A binder for this site on a clostridial RimJ/RimL-family protein N-acetyltransferase faces mixed chemistry. Acidic and basic side chains lie among hydrophobic patches and glycine-rich strands, and any polar group that a binder buries needs a partner to replace the water it loses.

The target sequence: MRTQGQLKIETERLLLMPMTYKFVSRMLEDDIRAYDEFAIKPNTEWPNVDIKEIMPILKEKLSNTAAPDGFLAWVFIDKANGCIIGDGGFKDKPNSSGQIDLGYGTIYSKRRQGYTFEAVQALVKWAFSQKNVKEITADCLINNDASYNLLIKLGMIEIKRDNEFIYFSLKTSE

The starting minibinder, 64 residues long: MKALKKLEELFQDHPYLSEILKEIYKAVKSGAKNKEAVEEIAKNLPTPETKEIAEEIVEELEEQ

This is the structural model for those sequences.
């Protein structure tokens, strides 16, 4: 659900909010004030190396926008305590075929509690409600059973695999 | 290979891992002309940490 001046999604236990230029810039500078923007508490498990690696790319893509449009990274926040439990989102706006590429990560201490599925299901519903989104793709390493099972539970269909990765697709039912 | 295992760990739970890292992973796993390809692909990595992993991969390939 979008609020005036700020995009966010609320689920049963979580608040999902797009990362902003200011947030990402502060994270890259190790500026703890980054957490104040979302009224969240720092967590030793987040950010991990993986989300840190893409923050320079996020900063560049966000630099030319007044506000995030939701087609990049989001933080997943536990409503009960204000702690980040993970991150997820998309690489970019839909391409000319209406495709976006999905990803996610949950901090280790919060895995196997249904948080990842709850967050990602809400992101998928939000994405299909957006103009020009026709297909969501994802992939995982061939031996990553946790991701494989989550993508199948989301209703995604395996469309191919190679020696290293399994590739998935979910199309709008319409 | 130690560097390859580090790269596999980066692929666990994150959607944002660049196509660049996937290309490096596939090149190494295929066993072809990996050193020069890895070096060229690695030029576009966004952070020092992933560049260091790519450099470790190149170094380990040279020892083979």

All structures and outcomes here are computed predictions, not laboratory measurements. Each mutant is built on and compared with the baseline, the best design up to that point.

## Positions 14, 15 and 46

Carrying p.His14Ser, p.Pro15Thr and p.Pro46Lys, all in loops, the binder is predicted to be far stronger than the starting design. Thr15 hydrogen-bonds to the backbone of target Tyr104 through both main chain and side chain, using donors that proline lacks. Ser14 trades packing on target Asp50 for a backbone hydrogen bond to Asn144, while Lys46 extends past target Glu53 to Pro56 and Ile57. The credit cannot be divided, and all three enter the baseline.

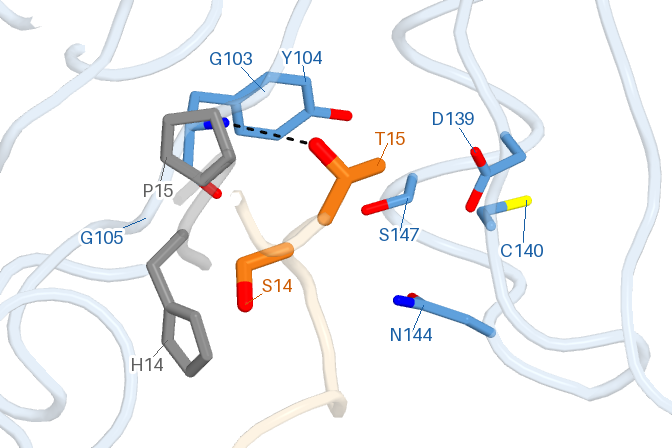
p.Pro15Thr and p.His14Ser near target Tyr104 and Asn144, with the old binder overlaid on the new pose, old side chains gray, new ones orange and target residues blue. Each close-up shows one of several predicted models, with close polar atoms joined by dashes; the text follows the consensus of the predictions, so the two can differ.

## Positions 22 and 25

With p.Lys22Asn and p.Tyr25Asp in helix 2, predicted binding is far looser. The mutant cannot be placed reliably, so its contacts are unknown. It removes a salt bridge to target Asp139 and puts an acid where a ring lay against Leu141, Glu164 and Phe165; either could be costly. The baseline stands.

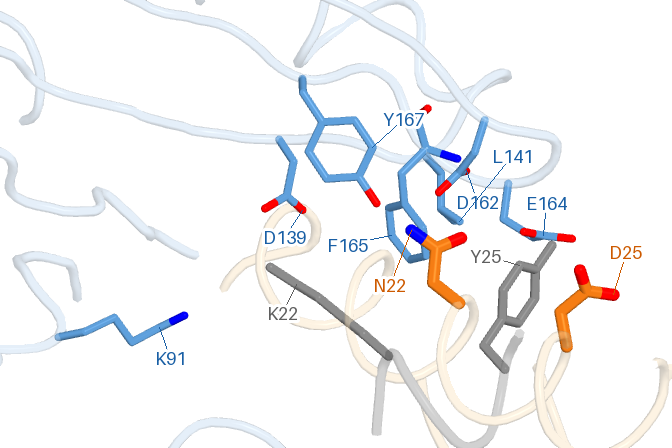
p.Tyr25Asp and p.Lys22Asn, overlaid on the baseline pose, beside target Asp139, Leu141 and Phe165.

## Positions 15 and 46

When p.Thr15Pro and p.Lys46Arg are introduced, modelled binding weakens. Pro15 still rests on target Tyr104 but forfeits the hydrogen bonds to its backbone, and Arg46 does not reach target Ile57. The lost backbone pairing is a plausible cause, though it is not isolated. Neither substitution is kept.

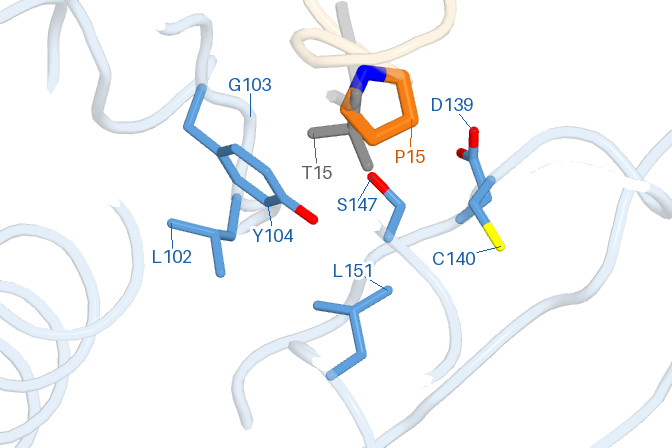
p.Thr15Pro beside target Gly103, Tyr104 and Cys140.

## Positions 16 and 18

Under the loop substitutions p.Tyr16Trp and p.Ser18Pro, predicted binding is better. Where tyrosine lay against target Asp50, Trp16 settles among Ile51, Ile54, Ala73, Gly88 through Lys91, Gly103 and Tyr104, and hydrogen-bonds to Asp87. The glycines probably leave room for the broad indole. Pro18 exchanges a backbone hydrogen bond to target Asp50 for packing against Asp50, Glu53 and Ile54. Both carry forward.

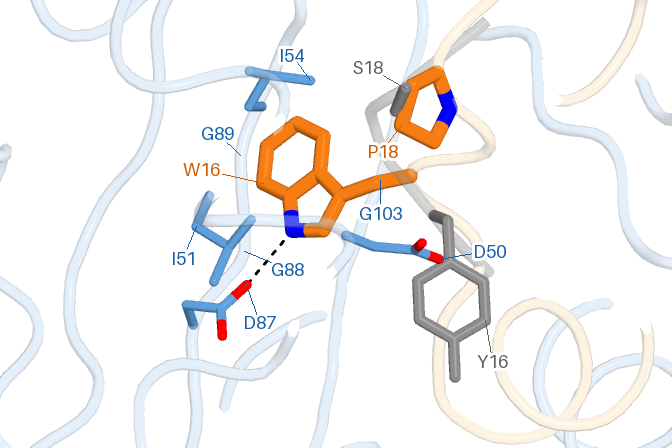
p.Tyr16Trp and p.Ser18Pro among target Asp50, Ile54, Asp87 and Gly88.

## Positions 22 and 45

Carrying p.Lys22Asp and p.Leu45Glu, the binder is expected to be far weaker. Asp22 loses the salt bridge to target Asp139, and loop residue Glu45 brings negative charge close to target Glu53. Binder Phe11 also leaves target Leu141 and Phe165. Adding acids beside acids likely contributes, and the pair is dropped.

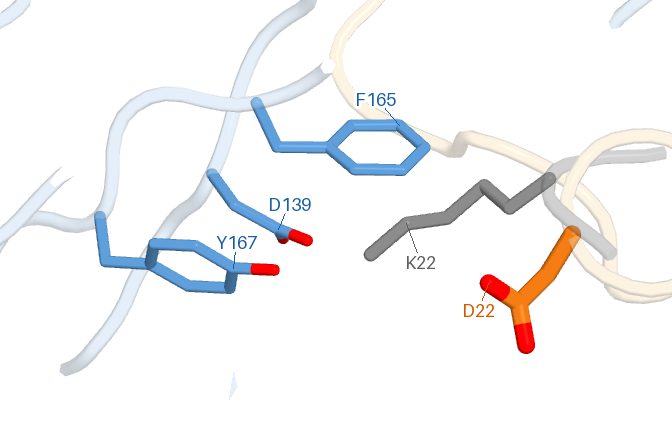
p.Lys22Asp near target Asp139, Phe165 and Tyr167.

## Position 12

With p.Gln12Lys in helix 1, predicted binding is about the same as the baseline's. Lysine preserves the packing against target Leu141 and Asn144 but loses a backbone hydrogen bond to Asn144, which suggests that this bond matters little here. Gln12 stays.

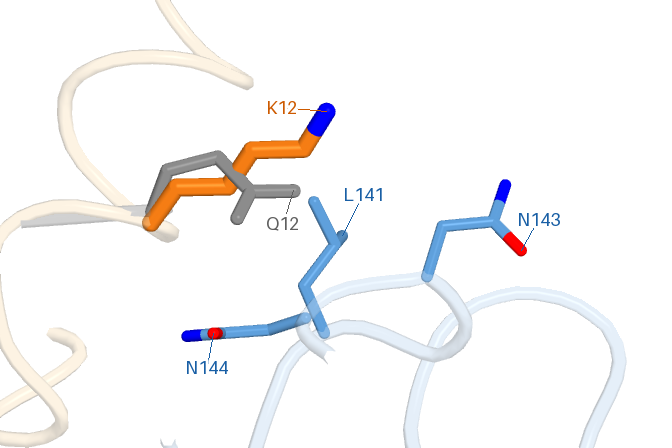
p.Gln12Lys beside target Leu141, Asn143 and Asn144.

## Positions 8, 12 and 45

When p.Glu8Lys, p.Gln12Ala and p.Leu45Pro are introduced, computed binding weakens greatly. Lys8 in helix 1 gains a salt bridge to target Glu164, but Ala12 scarcely reaches Leu141 and Asn144, and binder Phe11 shifts from target Leu141 and Phe165 toward Val49 and Asp50. Pro45 makes no lasting contact and may distort its loop. None is retained.

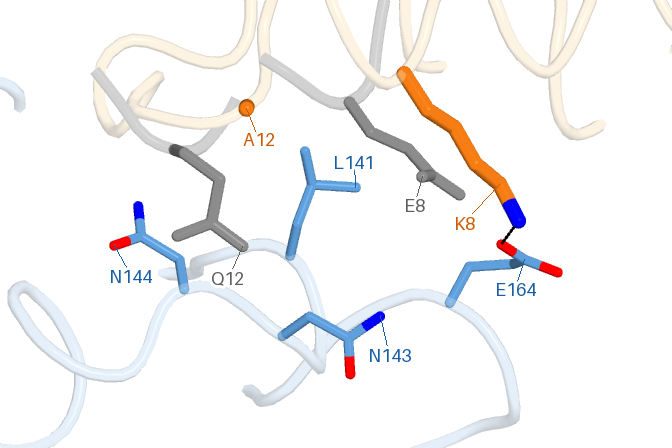
p.Gln12Ala and p.Glu8Lys near target Leu141, Asn144 and Glu164.

## Positions 20 and 26

Under p.Ile20Tyr and p.Lys26Leu in helix 2, predicted binding is essentially unaffected. Tyr20 hydrogen-bonds to target Glu53, where isoleucine had no stable contact. Leu26 still lies against target Glu164 and Phe165 but gives up salt bridges to Asp162 and Glu164. Gain and loss may cancel, and the baseline is unchanged.

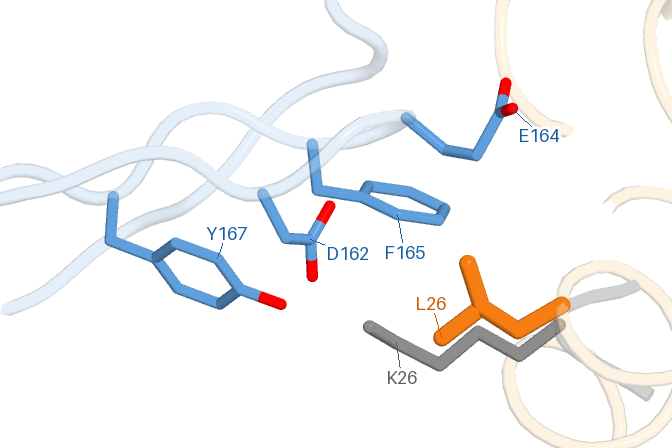
p.Lys26Leu beside target Asp162, Glu164 and Phe165.

## Position 18

Carrying p.Pro18Phe, the binder is predicted to be far weaker. The new ring abandons target Asp50 and Glu53, keeps Ile54, and reaches Ile57, Lys61 and Lys91, while binder Trp16 loses its backbone hydrogen bond to Lys91. Compact, rigid proline may hold the loop in a shape worth more than the added hydrophobic surface. Pro18 remains.

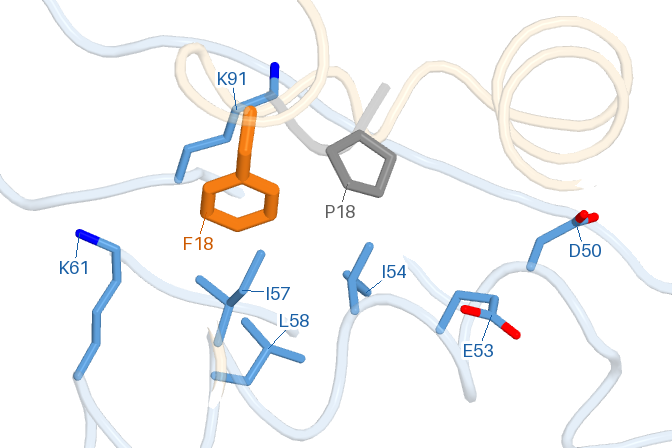
p.Pro18Phe among target Ile54, Ile57, Lys61 and Lys91.

## Positions 12 and 14

With p.Gln12Glu and p.Ser14Arg, modelled binding is far looser. Arg14 replaces serine's hydrogen bond to target Asp50 with salt bridges to Asp50 and Asp87. However, binder Trp16 loses its own bond to Asp87, and Thr15 loses one to target Tyr104, so arginine may be crowding its neighbours. Glu12 also loses its hold on target Leu141 and Asn144. Both are discarded.

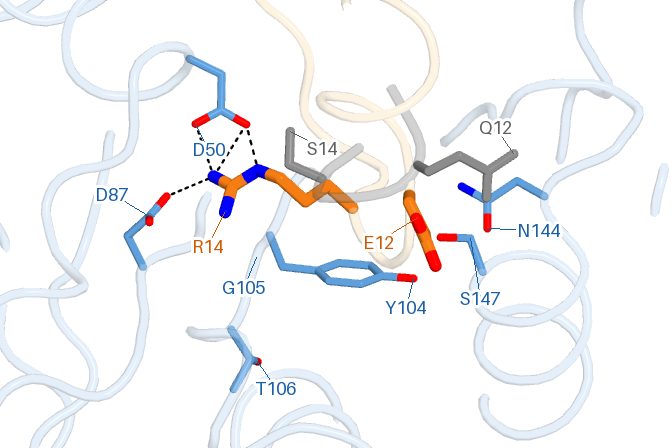
p.Ser14Arg and p.Gln12Glu near target Asp50, Asp87, Tyr104 and Asn144.

## Positions 13, 15 and 45

When p.Asp13Ser, p.Thr15Phe and p.Leu45Asn are introduced, predicted binding falls sharply. No dependable bound structure emerges, leaving only the old contacts as evidence. Ser13, at the end of helix 1, cannot keep the salt bridge to target Arg111, and Phe15 puts bulk where a hydroxyl met the target Tyr104 backbone. Leu45 only grazed the target. The baseline holds.

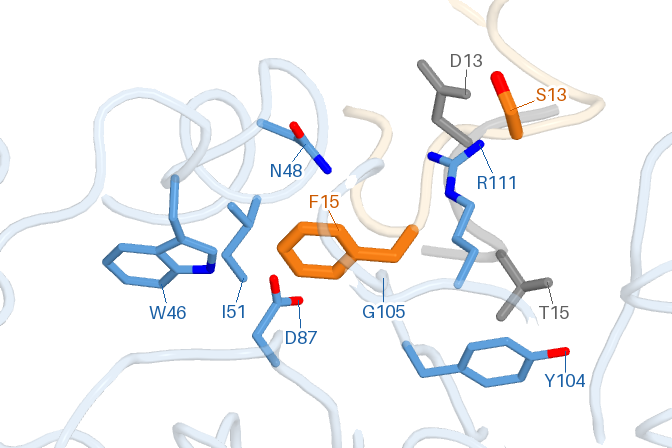
p.Thr15Phe and p.Asp13Ser, overlaid on the baseline pose, near target Tyr104 and Arg111.

## Positions 21 and 49

Under p.Leu21Tyr in helix 2 and p.Glu49Gln in helix 4, computed binding is far worse. Gln49 loses the salt bridge to target Lys52 and most contact with Val49, and binder Phe11 again leaves target Leu141 and Phe165. Position 21 hardly meets the target in either form, so the contacts do not reveal its role. Neither carries forward.

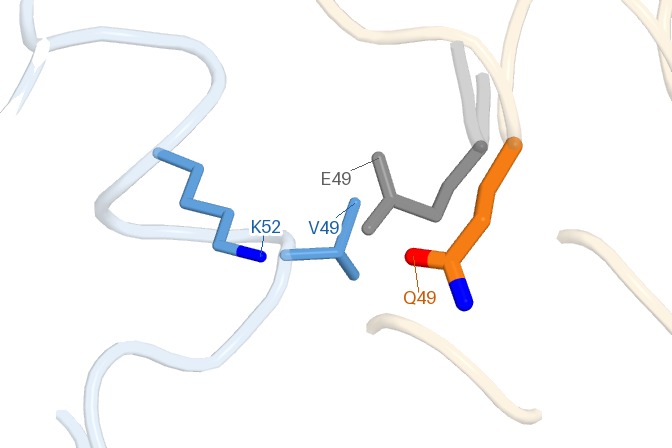
p.Glu49Gln beside target Val49 and Lys52.

## Positions 10 and 11

Carrying p.Leu10Ile and p.Phe11Trp in helix 1, the binder is expected to be stronger. Trp11 keeps the aromatic packing on target Leu141 and Phe165 and adds a hydrogen bond to Asp50, which a phenyl ring cannot donate. Ile10 touches target Asp50 as well as Val49, and binder Asp13 gains backbone pairing with target Thr106. Both substitutions join the baseline.

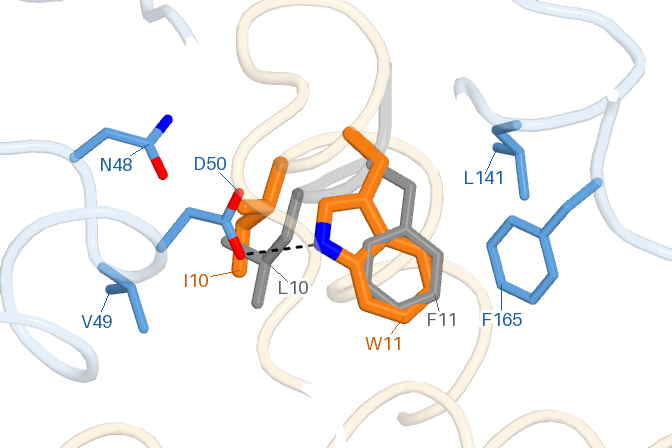
p.Phe11Trp and p.Leu10Ile among target Val49, Asp50, Leu141 and Phe165.

## Position 17

With p.Leu17His in the loop, predicted binding is tighter. Histidine retains leucine's packing against target Asp139, Cys140 and Phe165 and its backbone bond to Asp50, then adds a hydrogen bond to Asp139. Giving that carboxylate a polar partner probably explains the gain. His17 is kept.

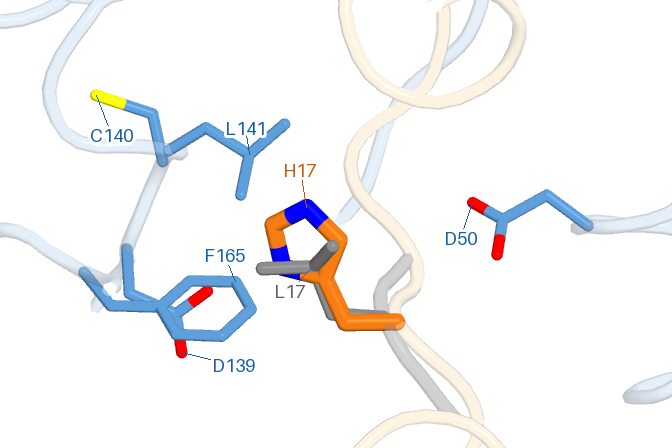
p.Leu17His beside target Asp139, Cys140 and Phe165.

## Positions 11 and 12

When p.Trp11Phe and p.Gln12Lys are introduced, modelled binding weakens. Phe11 loses the hydrogen bond and packing with target Asp50, and Lys12 loses hydrogen bonds to target Asn143 and Asn144. Because p.Gln12Lys alone is neutral on an earlier baseline, the missing indole is the likelier cause. Trp11 and Gln12 stay.

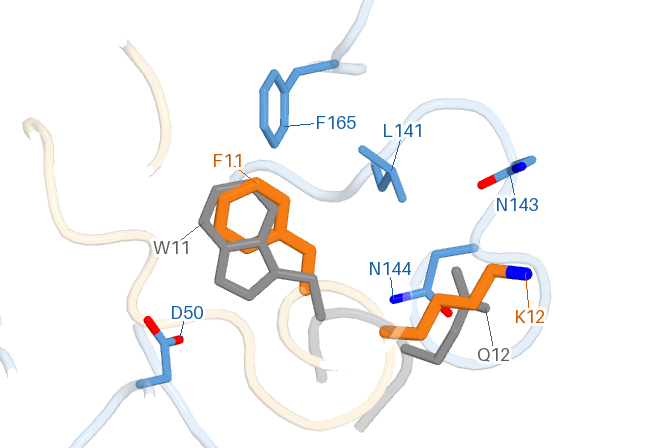
p.Trp11Phe and p.Gln12Lys near target Asp50, Leu141 and Asn143.

## Positions 8, 16 and 46

Under p.Glu8Trp, p.Trp16Val and p.Lys46His, predicted binding is far worse. Trp8 still touches target Leu141, and His46 preserves lysine's contacts while adding a hydrogen bond to target Glu53. Val16, however, vacates the tryptophan pocket and merely brushes target Asp50. That loss probably dominates, although it is not tested alone. All three are dropped.

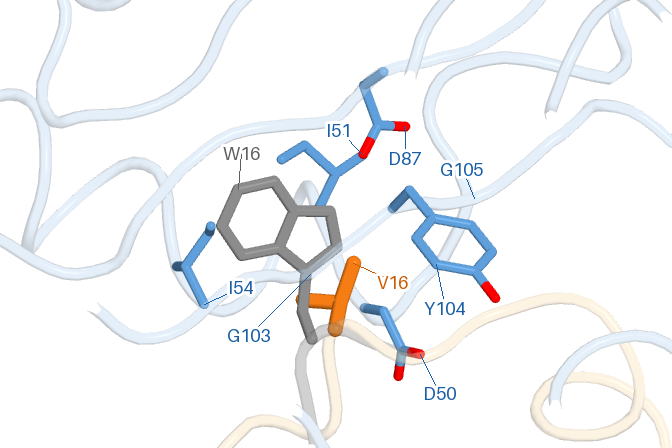
p.Trp16Val among target Ile51, Ile54, Asp87 and Tyr104.

## The design and its interface

The best design overall carries p.Leu10Ile, p.Phe11Trp, p.His14Ser, p.Pro15Thr, p.Tyr16Trp, p.Leu17His, p.Ser18Pro and p.Pro46Lys. It is predicted to bind far better than the start, with a confidently modelled interface.

Its sequence: MKALKKLEEIWQDSTWHPEILKEIYKAVKSGAKNKEAVEEIAKNLKTPETKEIAEEIVEELEEQ

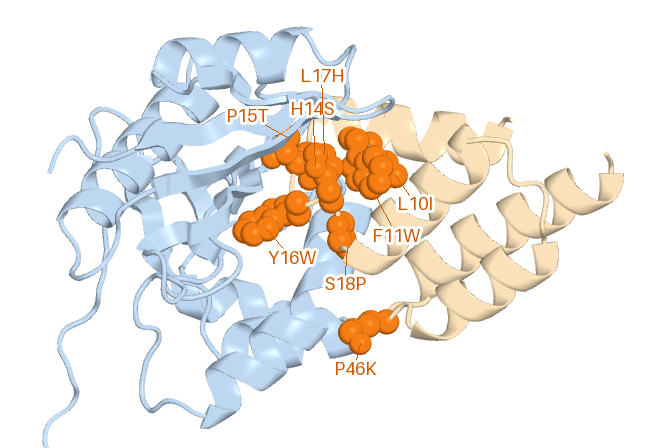
The final complex, with the target pale blue, the binder pale orange and side chains that differ from the start as orange spheres.

The predictions favor an interface centred on the end of binder helix 1 and the following loop, with side chains that both pack and donate hydrogen bonds. Trp11 links target Asp50 to the Leu141 and Phe165 patch, Thr15 pairs with the target Tyr104 backbone, Trp16 fills the pocket at target Asp87, and His17 partners target Asp139. A small serine at 14 and proline at 18 suit this arrangement. Among these positions, only 17 and 18 are tested singly.

Around that core, the favored binder keeps Tyr25 against target Phe165, Lys46 along the target helix at Glu53, and complementary charges: Asp13, Lys22 and Glu49 facing target Arg111, Asp139 and Lys52, respectively. The predictions argue against bulky side chains at 14, 15 or 18, a small one at 16, new acids beside the target's carboxylates, and changes that draw the ring at 11 off its hydrophobic patch.